Researcher: The target is Endonuclease IV, with the sequence: MKVKIADTARYSLKQNPNQDKAEVIERCRIAVYAEYVVADWLSGYVNKGQEDVDDPYTYAWDVLAHPKYCGLRVEVKTHQTDSRWISVTTGHSGEYPYGSGINLGPILNHQVADCIIIFNTKEIHPGVIQYTPKFIGDREDLRKVVRKSNYNGWYLSI

The starting binder is this nanobody: QVQLQESGGGLVQAGGSLRLSCAASGSIFRIVAMGWYRQAPGKEREFVATIFTGGSTNYADSVKGRFTISRDNAKNTVYLQMNSLKPEDTAVYYCAVSLSFVVGGPPIPDYWGQGTQVTVSS

Folding the sequences together gives this model.
């Protein structure tokens, strides 16, 4: 877990160096913890991370489920802001281009995952984080709930 | 909505055993954890045990080694096996369900059962 948190934080800072390091590490810690919880639920394991952090196409699924759960490749995302809206994007291309928020590229553009789990997170006391599953589904389920926002972006209507 | 039905409470002599059951029904798709709490007369309700969807468990220190939580996912039922019972275990035992998990703090139940009385006599 600690190694994956550090590697994920280094990747984020490489992609956008203007971020505060402590905040990036905290966001990555919250996100990676959810992956390990989902892996436990599915008797599976967390992907070791990227071998080449400069190449976004080396991204893979976050969790691989045990064969008793059909060996599903699972994308695990966390919504870590106070916004009631869960913003999503496929980046500069794909089905939901531009805007910001949770990156749906791995499941929609690259199809390296079979389904996605999205958690809402809330710090309820200092150092105490509540995780609530807000979406669980495959690509078809996901498409049914994405809506266009008033600001040329996309969000989940859930 | 989740409905919870406890059973298995009763009167038992100190050193004895009881097994509590709690069946969940209704909108159960988002259950993250199921657990047991207890409340003795004049005291606050306290955590006893929890089991998460993945199977990991957590126990209050006062019951470790004596109580075992388990579940049957096919029946959406959680069990509390209580061994080596003491008079201090006398309480109303509540089943609880959580739709979230918490890191760095105690679980937050979203739904509660009606409770089942456990009385341990000397």

Where do they meet?

Modeller: Numbering sequentially along each chain, the binder's CDR3 lies against a target strand, with backbone hydrogen bonds from F101 to target Y131 and from V103 to target I129. F101 sits among target Y33, V37, W41, F119 and Y131, while V103 rests on target Y33 and Y131. Binder S100 hydrogen-bonds to target Q130, and binder V32 and T53 lean on target W41. All structures and binding effects here are computed, with no experimental measurement behind them.

Researcher: Following F29S and S56R, how does the binder compare with the starting design?

Modeller: It is predicted to bind far better, and becomes the baseline. In CDR2, S56 only grazes target D40, whereas the longer, positive arginine packs against it and forms a salt bridge. Position 29 in CDR1 has no steady contact either way. Elsewhere, T53 trades packing for a hydrogen bond with target W41, the G54 backbone bonds to target Y69, and I108 meets target I124, while F101 loses packing against target Y33 and Y131. The salt bridge is a plausible contributor, though neither mutation is isolated.

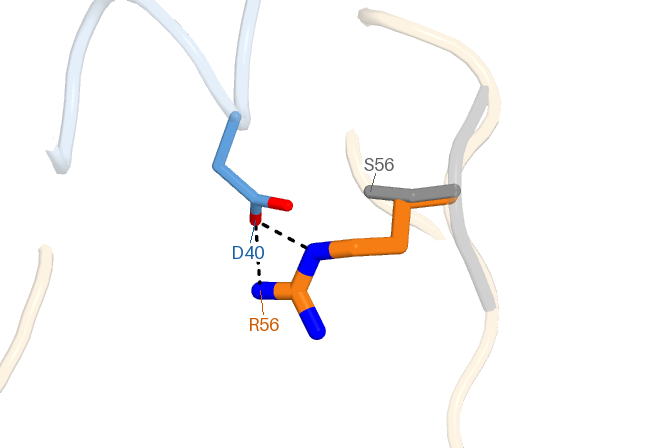
S56R beside target D40, with the old binder laid onto the new pose, the old side chain gray, the new orange and the target blue. Each close-up shows one of several predicted models, with close polar atoms joined by dashes; only those that persist from model to model count as bonds in the text.

Researcher: Is the G55S and G104A mutant a poorer binder than that baseline?

Modeller: Yes, it is modelled as poorer. G55 in CDR2 brushes target Y69, and G104 in CDR3 brushes target G127 and V128; neither replacement holds a steady contact. Either loop may need glycine's backbone freedom.

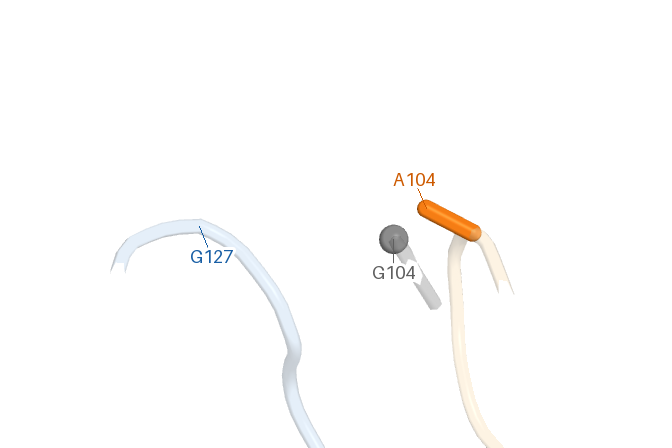
G104A beside target G127.

Researcher: Can I28T with P107Q be regarded as beneficial for engaging the target?

Modeller: Yes, the pair is predicted to be beneficial, and both join the baseline. Neither position 28 in CDR1 nor 107 in CDR3 steadily touches the target, before or after, and V32 loses its packing against target P133. The contacts don't explain the gain.

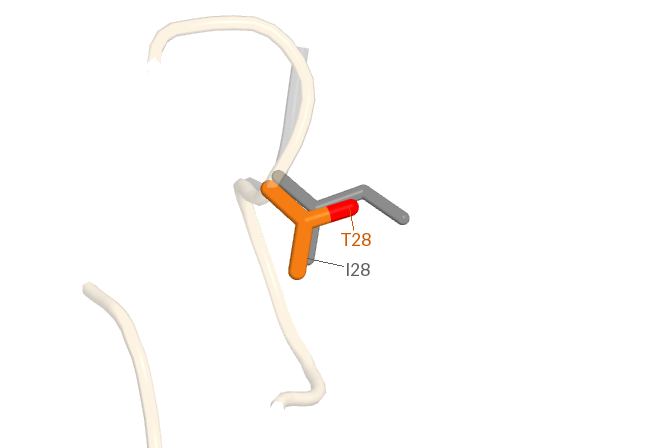
I28T, with no target residue near enough to draw.

Researcher: How would binding shift if the binder took on T53M and V102F?

Modeller: It is not expected to shift much, so the baseline stays. Methionine replaces T53's hydrogen bond to target W41 with packing. In CDR3, phenylalanine settles against target I124 and Q130, where valine only skims the strand. S100 gains a hydrogen bond to target T132, but V32 comes off target W41. Gains and losses may cancel.

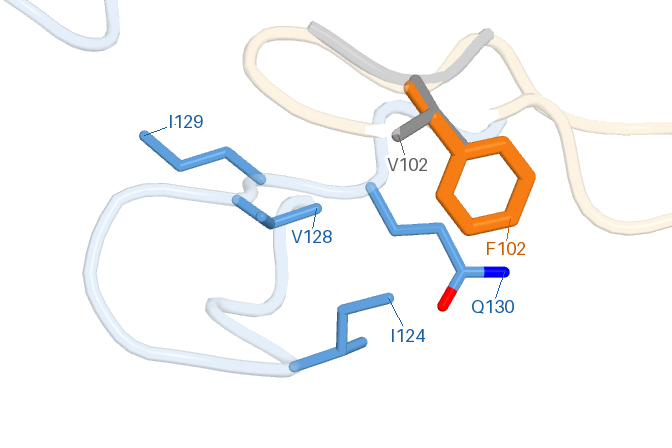
V102F with target I124, V128, I129 and Q130.

Researcher: If the binder carried S100V and G105V, would binding get stronger?

Modeller: No, predicted binding weakens sharply, and the mutant cannot be placed reliably. In the baseline CDR3, S100 sits against target Q130 and T132, and G105 grazes target V128. Valine lacks the hydroxyl for serine's hydrogen bond, and at 105 it may restrict the loop; either could matter.

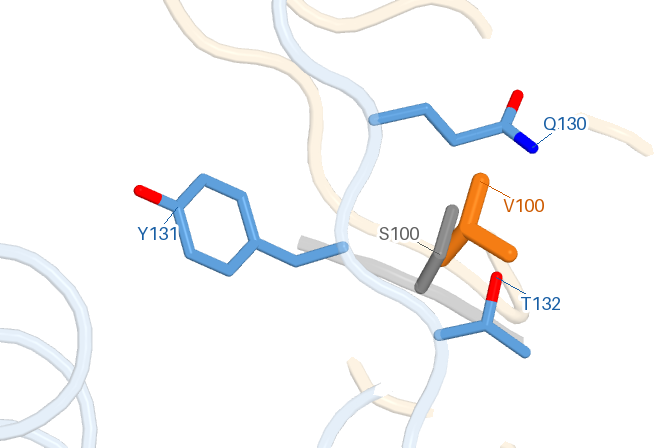
S100V with target Q130, Y131 and T132.

Researcher: With V32F and V103I, how does binding compare with the baseline?

Modeller: It is computed to be far worse. Position 32 in CDR1 still meets target W41, and I103 keeps valine's packing and backbone bond. T53 loses its hydrogen bond to target W41, although F101 and V102 gain packing. The larger side chains may fit less comfortably, but the contacts hardly account for so large a drop.

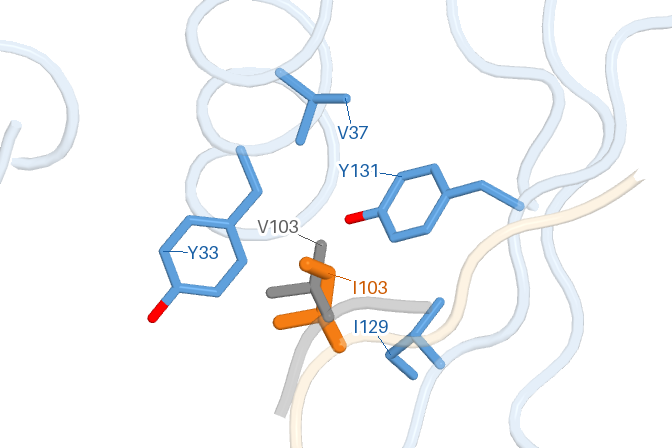
V103I among target Y33, V37, I129 and Y131.

Researcher: Is the S29F and R56S mutant a poorer binder than the baseline?

Modeller: Yes, it is predicted to be poorer. Restoring these starting residues leaves position 29 without steady contact and reduces the salt bridge with target D40 to a glancing touch. That supports a role for the charge pair, although the two positions again change together.

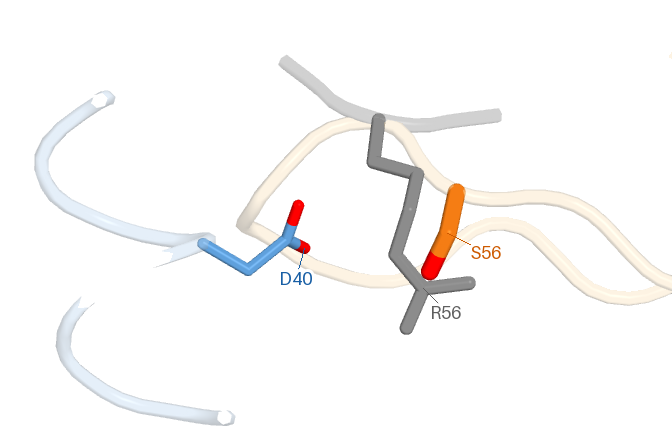
R56S beside target D40.

Researcher: Can R30K with G105N be considered beneficial?

Modeller: No, the pair is modelled as strongly detrimental. Position 30 in CDR1 stays positive and has no steady contact either way. Asparagine presses against target V128, which glycine only brushes. That added contact may come at the cost of a loop shape that glycine allows.

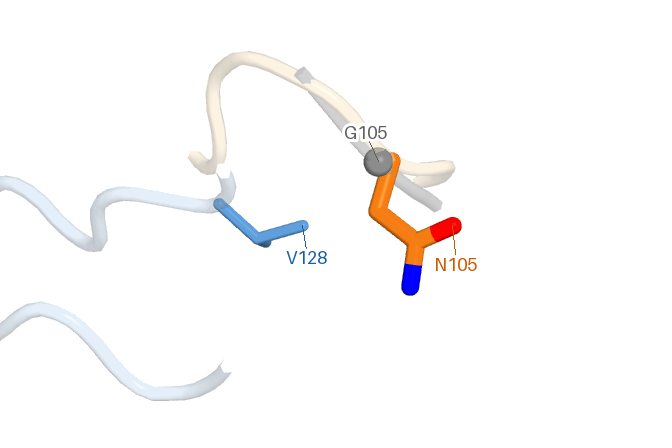
G105N beside target V128.

Researcher: How would binding shift with T53N and L99F?

Modeller: It is expected to stay about level, and neither mutation is kept. Asparagine rests on target W41 without threonine's hydrogen bond, and V32 loses its packing there. Position 99 in CDR3 only skims target T132 and P133 with either side chain. As with methionine at 53, the hydrogen bond looks dispensable.

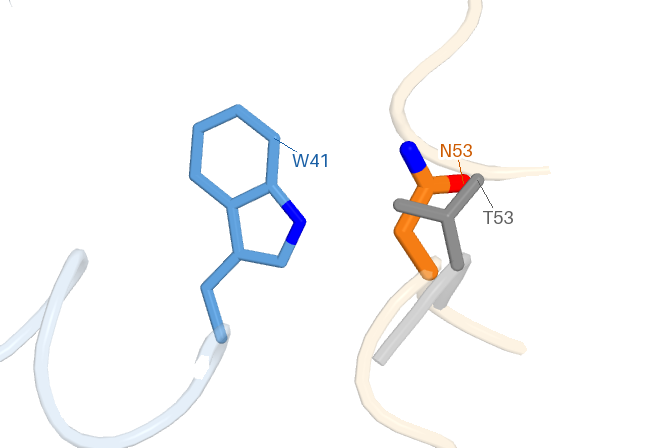
T53N beside target W41.

Researcher: Would R56F and L99N make binding stronger?

Modeller: No, it is predicted to weaken greatly. Phenylalanine still reaches target D40 but cannot pair with its charge. N99 keeps leucine's faint contacts while making that spot polar. T53's hydrogen bond also goes, and extra packing by V32, F101 and V102 apparently fails to compensate.

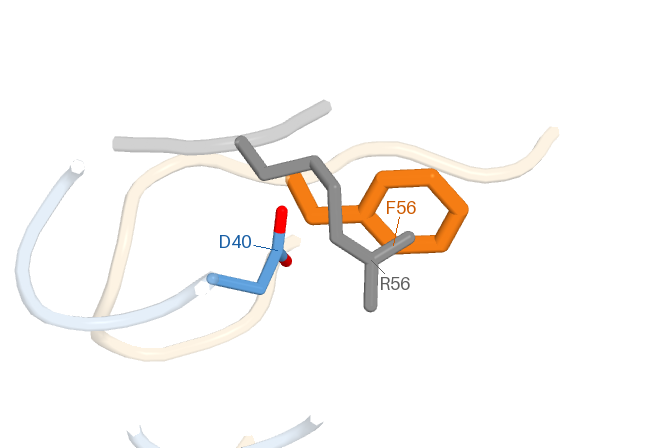
R56F beside target D40.

Researcher: Following R30Q and G105K, how does the binder compare with the baseline?

Modeller: It is predicted to bind far worse, with no trustworthy bound arrangement. R30 has no steady contact to lose, while lysine puts a long, charged chain where glycine lies close to hydrophobic target V128. That makes position 105 the likelier cause.

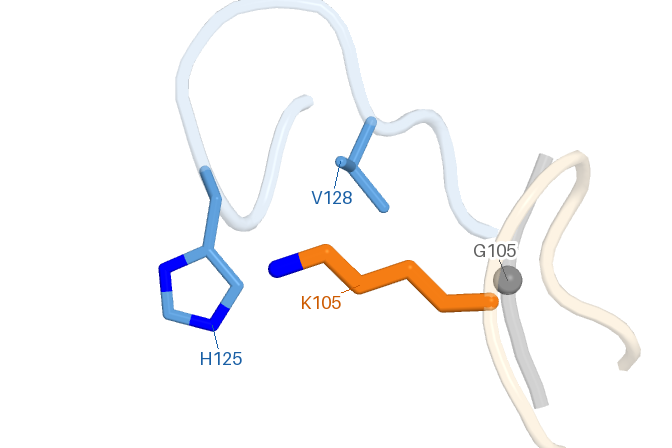
G105K with target H125 and V128.

Researcher: Is the R56I and F101Y mutant a poorer binder?

Modeller: Yes, much poorer in the prediction. Isoleucine touches target D40 without a salt bridge. Tyrosine keeps the backbone bond to target Y131 and packing with target V37 and W41, but loses target F119, perhaps because its hydroxyl suits that hydrophobic patch badly. V32's packing and T53's hydrogen bond with target W41 also disappear. Either mutation could be responsible.

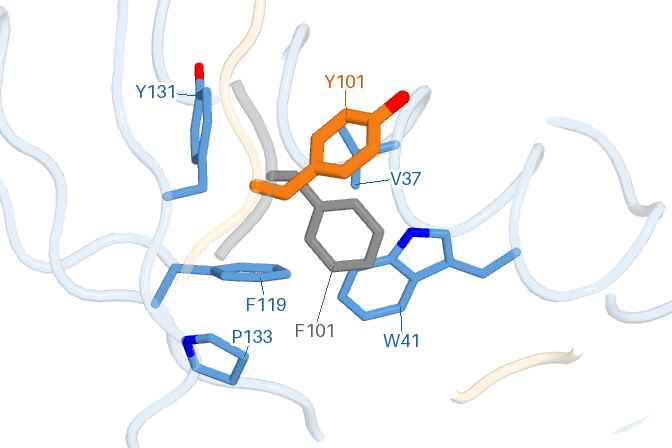
F101Y among target V37, W41, F119, Y131 and P133.

Researcher: Can T53R with V102G be regarded as beneficial?

Modeller: No, the pair is computed to be highly detrimental, and no dependable pose emerges. Arginine may be hard to accommodate where threonine bonds to target W41, though methionine and asparagine appear tolerated. V102 touches the target only lightly, but glycine there could loosen the backbone between the bonded F101 and V103.

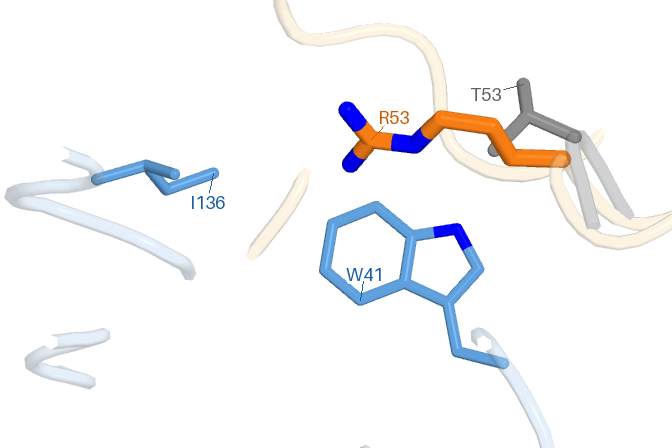
T53R near target W41 and I136, with the mutant laid onto the earlier design's pose.

Researcher: How would binding shift if the binder took on R56S and I108T?

Modeller: It is expected to weaken. Serine gives up the salt bridge and scarcely reaches target D40. In CDR3, threonine exchanges isoleucine's hydrophobic contact with target I124 for a hydrogen bond to target Q130, and V32 regains target P133. These additions seem not to repay the losses.

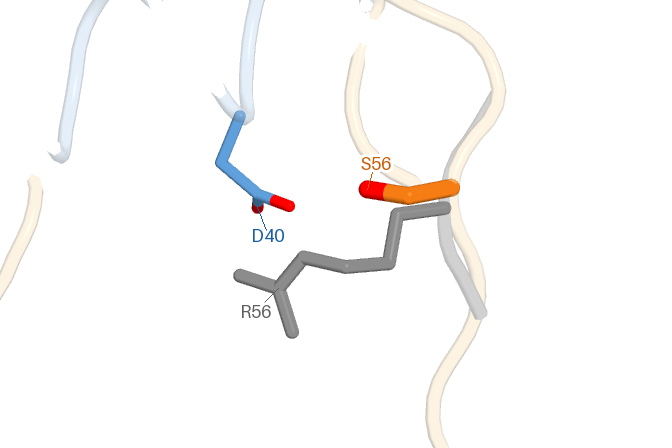
R56S next to target D40.

Researcher: If the binder carried V103I and G105W, would binding get stronger?

Modeller: No, modelled binding falls steeply. Isoleucine adds target V37 to valine's contacts, and tryptophan spreads over target H125 and V128, but position 103 loses its backbone bond to target I129. The extra bulk may pry the loop away from the strand.

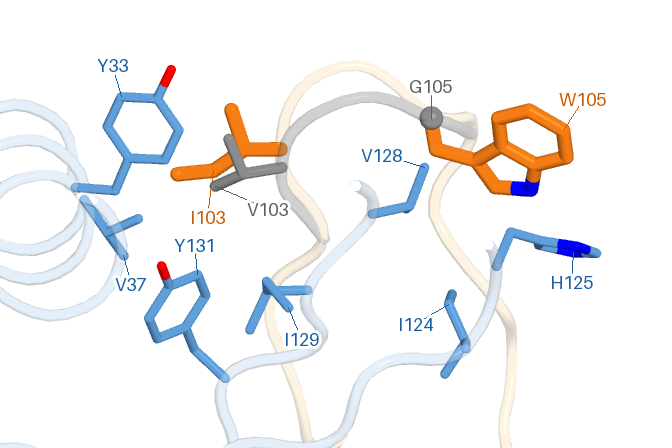
V103I and G105W with target Y33, V37, I124, H125, V128, I129 and Y131.

Researcher: Following V32L and G105S, how does binding compare with the baseline?

Modeller: It is predicted to be far worse. Leucine keeps target W41 and adds target P133, while serine sits more firmly on target V128 than glycine does. F101 and V102 gain packing, and T53 loses its hydrogen bond. Even a small side chain at 105 may disturb the loop, though leucine could share the blame.

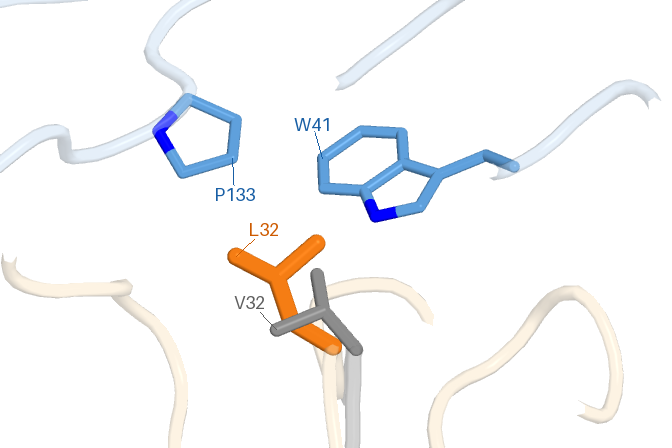
V32L with target W41 and P133.

Researcher: Which design comes out best overall?

Modeller: The one carrying I28T, F29S, S56R and P107Q, which has a confidently modelled interface and is predicted to bind far better than the start: QVQLQESGGGLVQAGGSLRLSCAASGSTSRIVAMGWYRQAPGKEREFVATIFTGGRTNYADSVKGRFTISRDNAKNTVYLQMNSLKPEDTAVYYCAVSLSFVVGGPQIPDYWGQGTQVTVSS

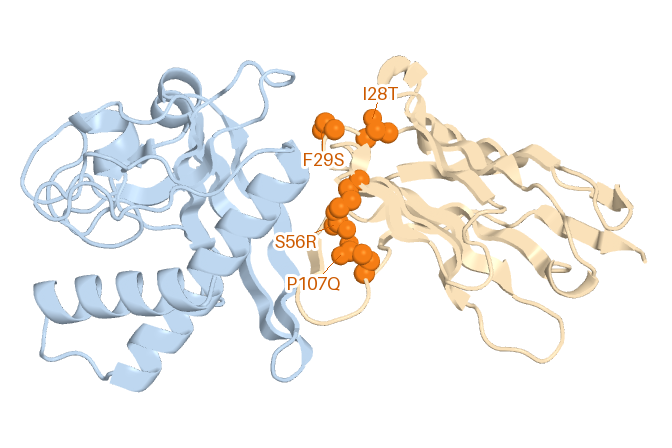
The whole final complex, with the target pale blue, the binder pale orange and side chains that differ from the start as orange spheres.

Researcher: What does this target want from a binder?

Modeller: The predictions favor a CDR3 paired through its backbone with target I129 and Y131. It carries phenylalanine at 101 against target V37, W41 and F119, valine at 103 against target Y33 and Y131, a small polar serine at 100 for target Q130, and hydrophobic I108 against target I124. Outside that loop, they favor arginine at 56 for target D40 and compact valine at 32 near target W41, while position 53 appears to allow some variety.

They disfavor losing the charge at 56, enlarging 32 or 103, and replacing loop glycines, especially G105, where every substitution accompanies a large predicted loss. Because the mutations come in pairs, these preferences remain inferences. Overall, the predictions favor keeping the charge pair and backbone pairing over simply adding more packing.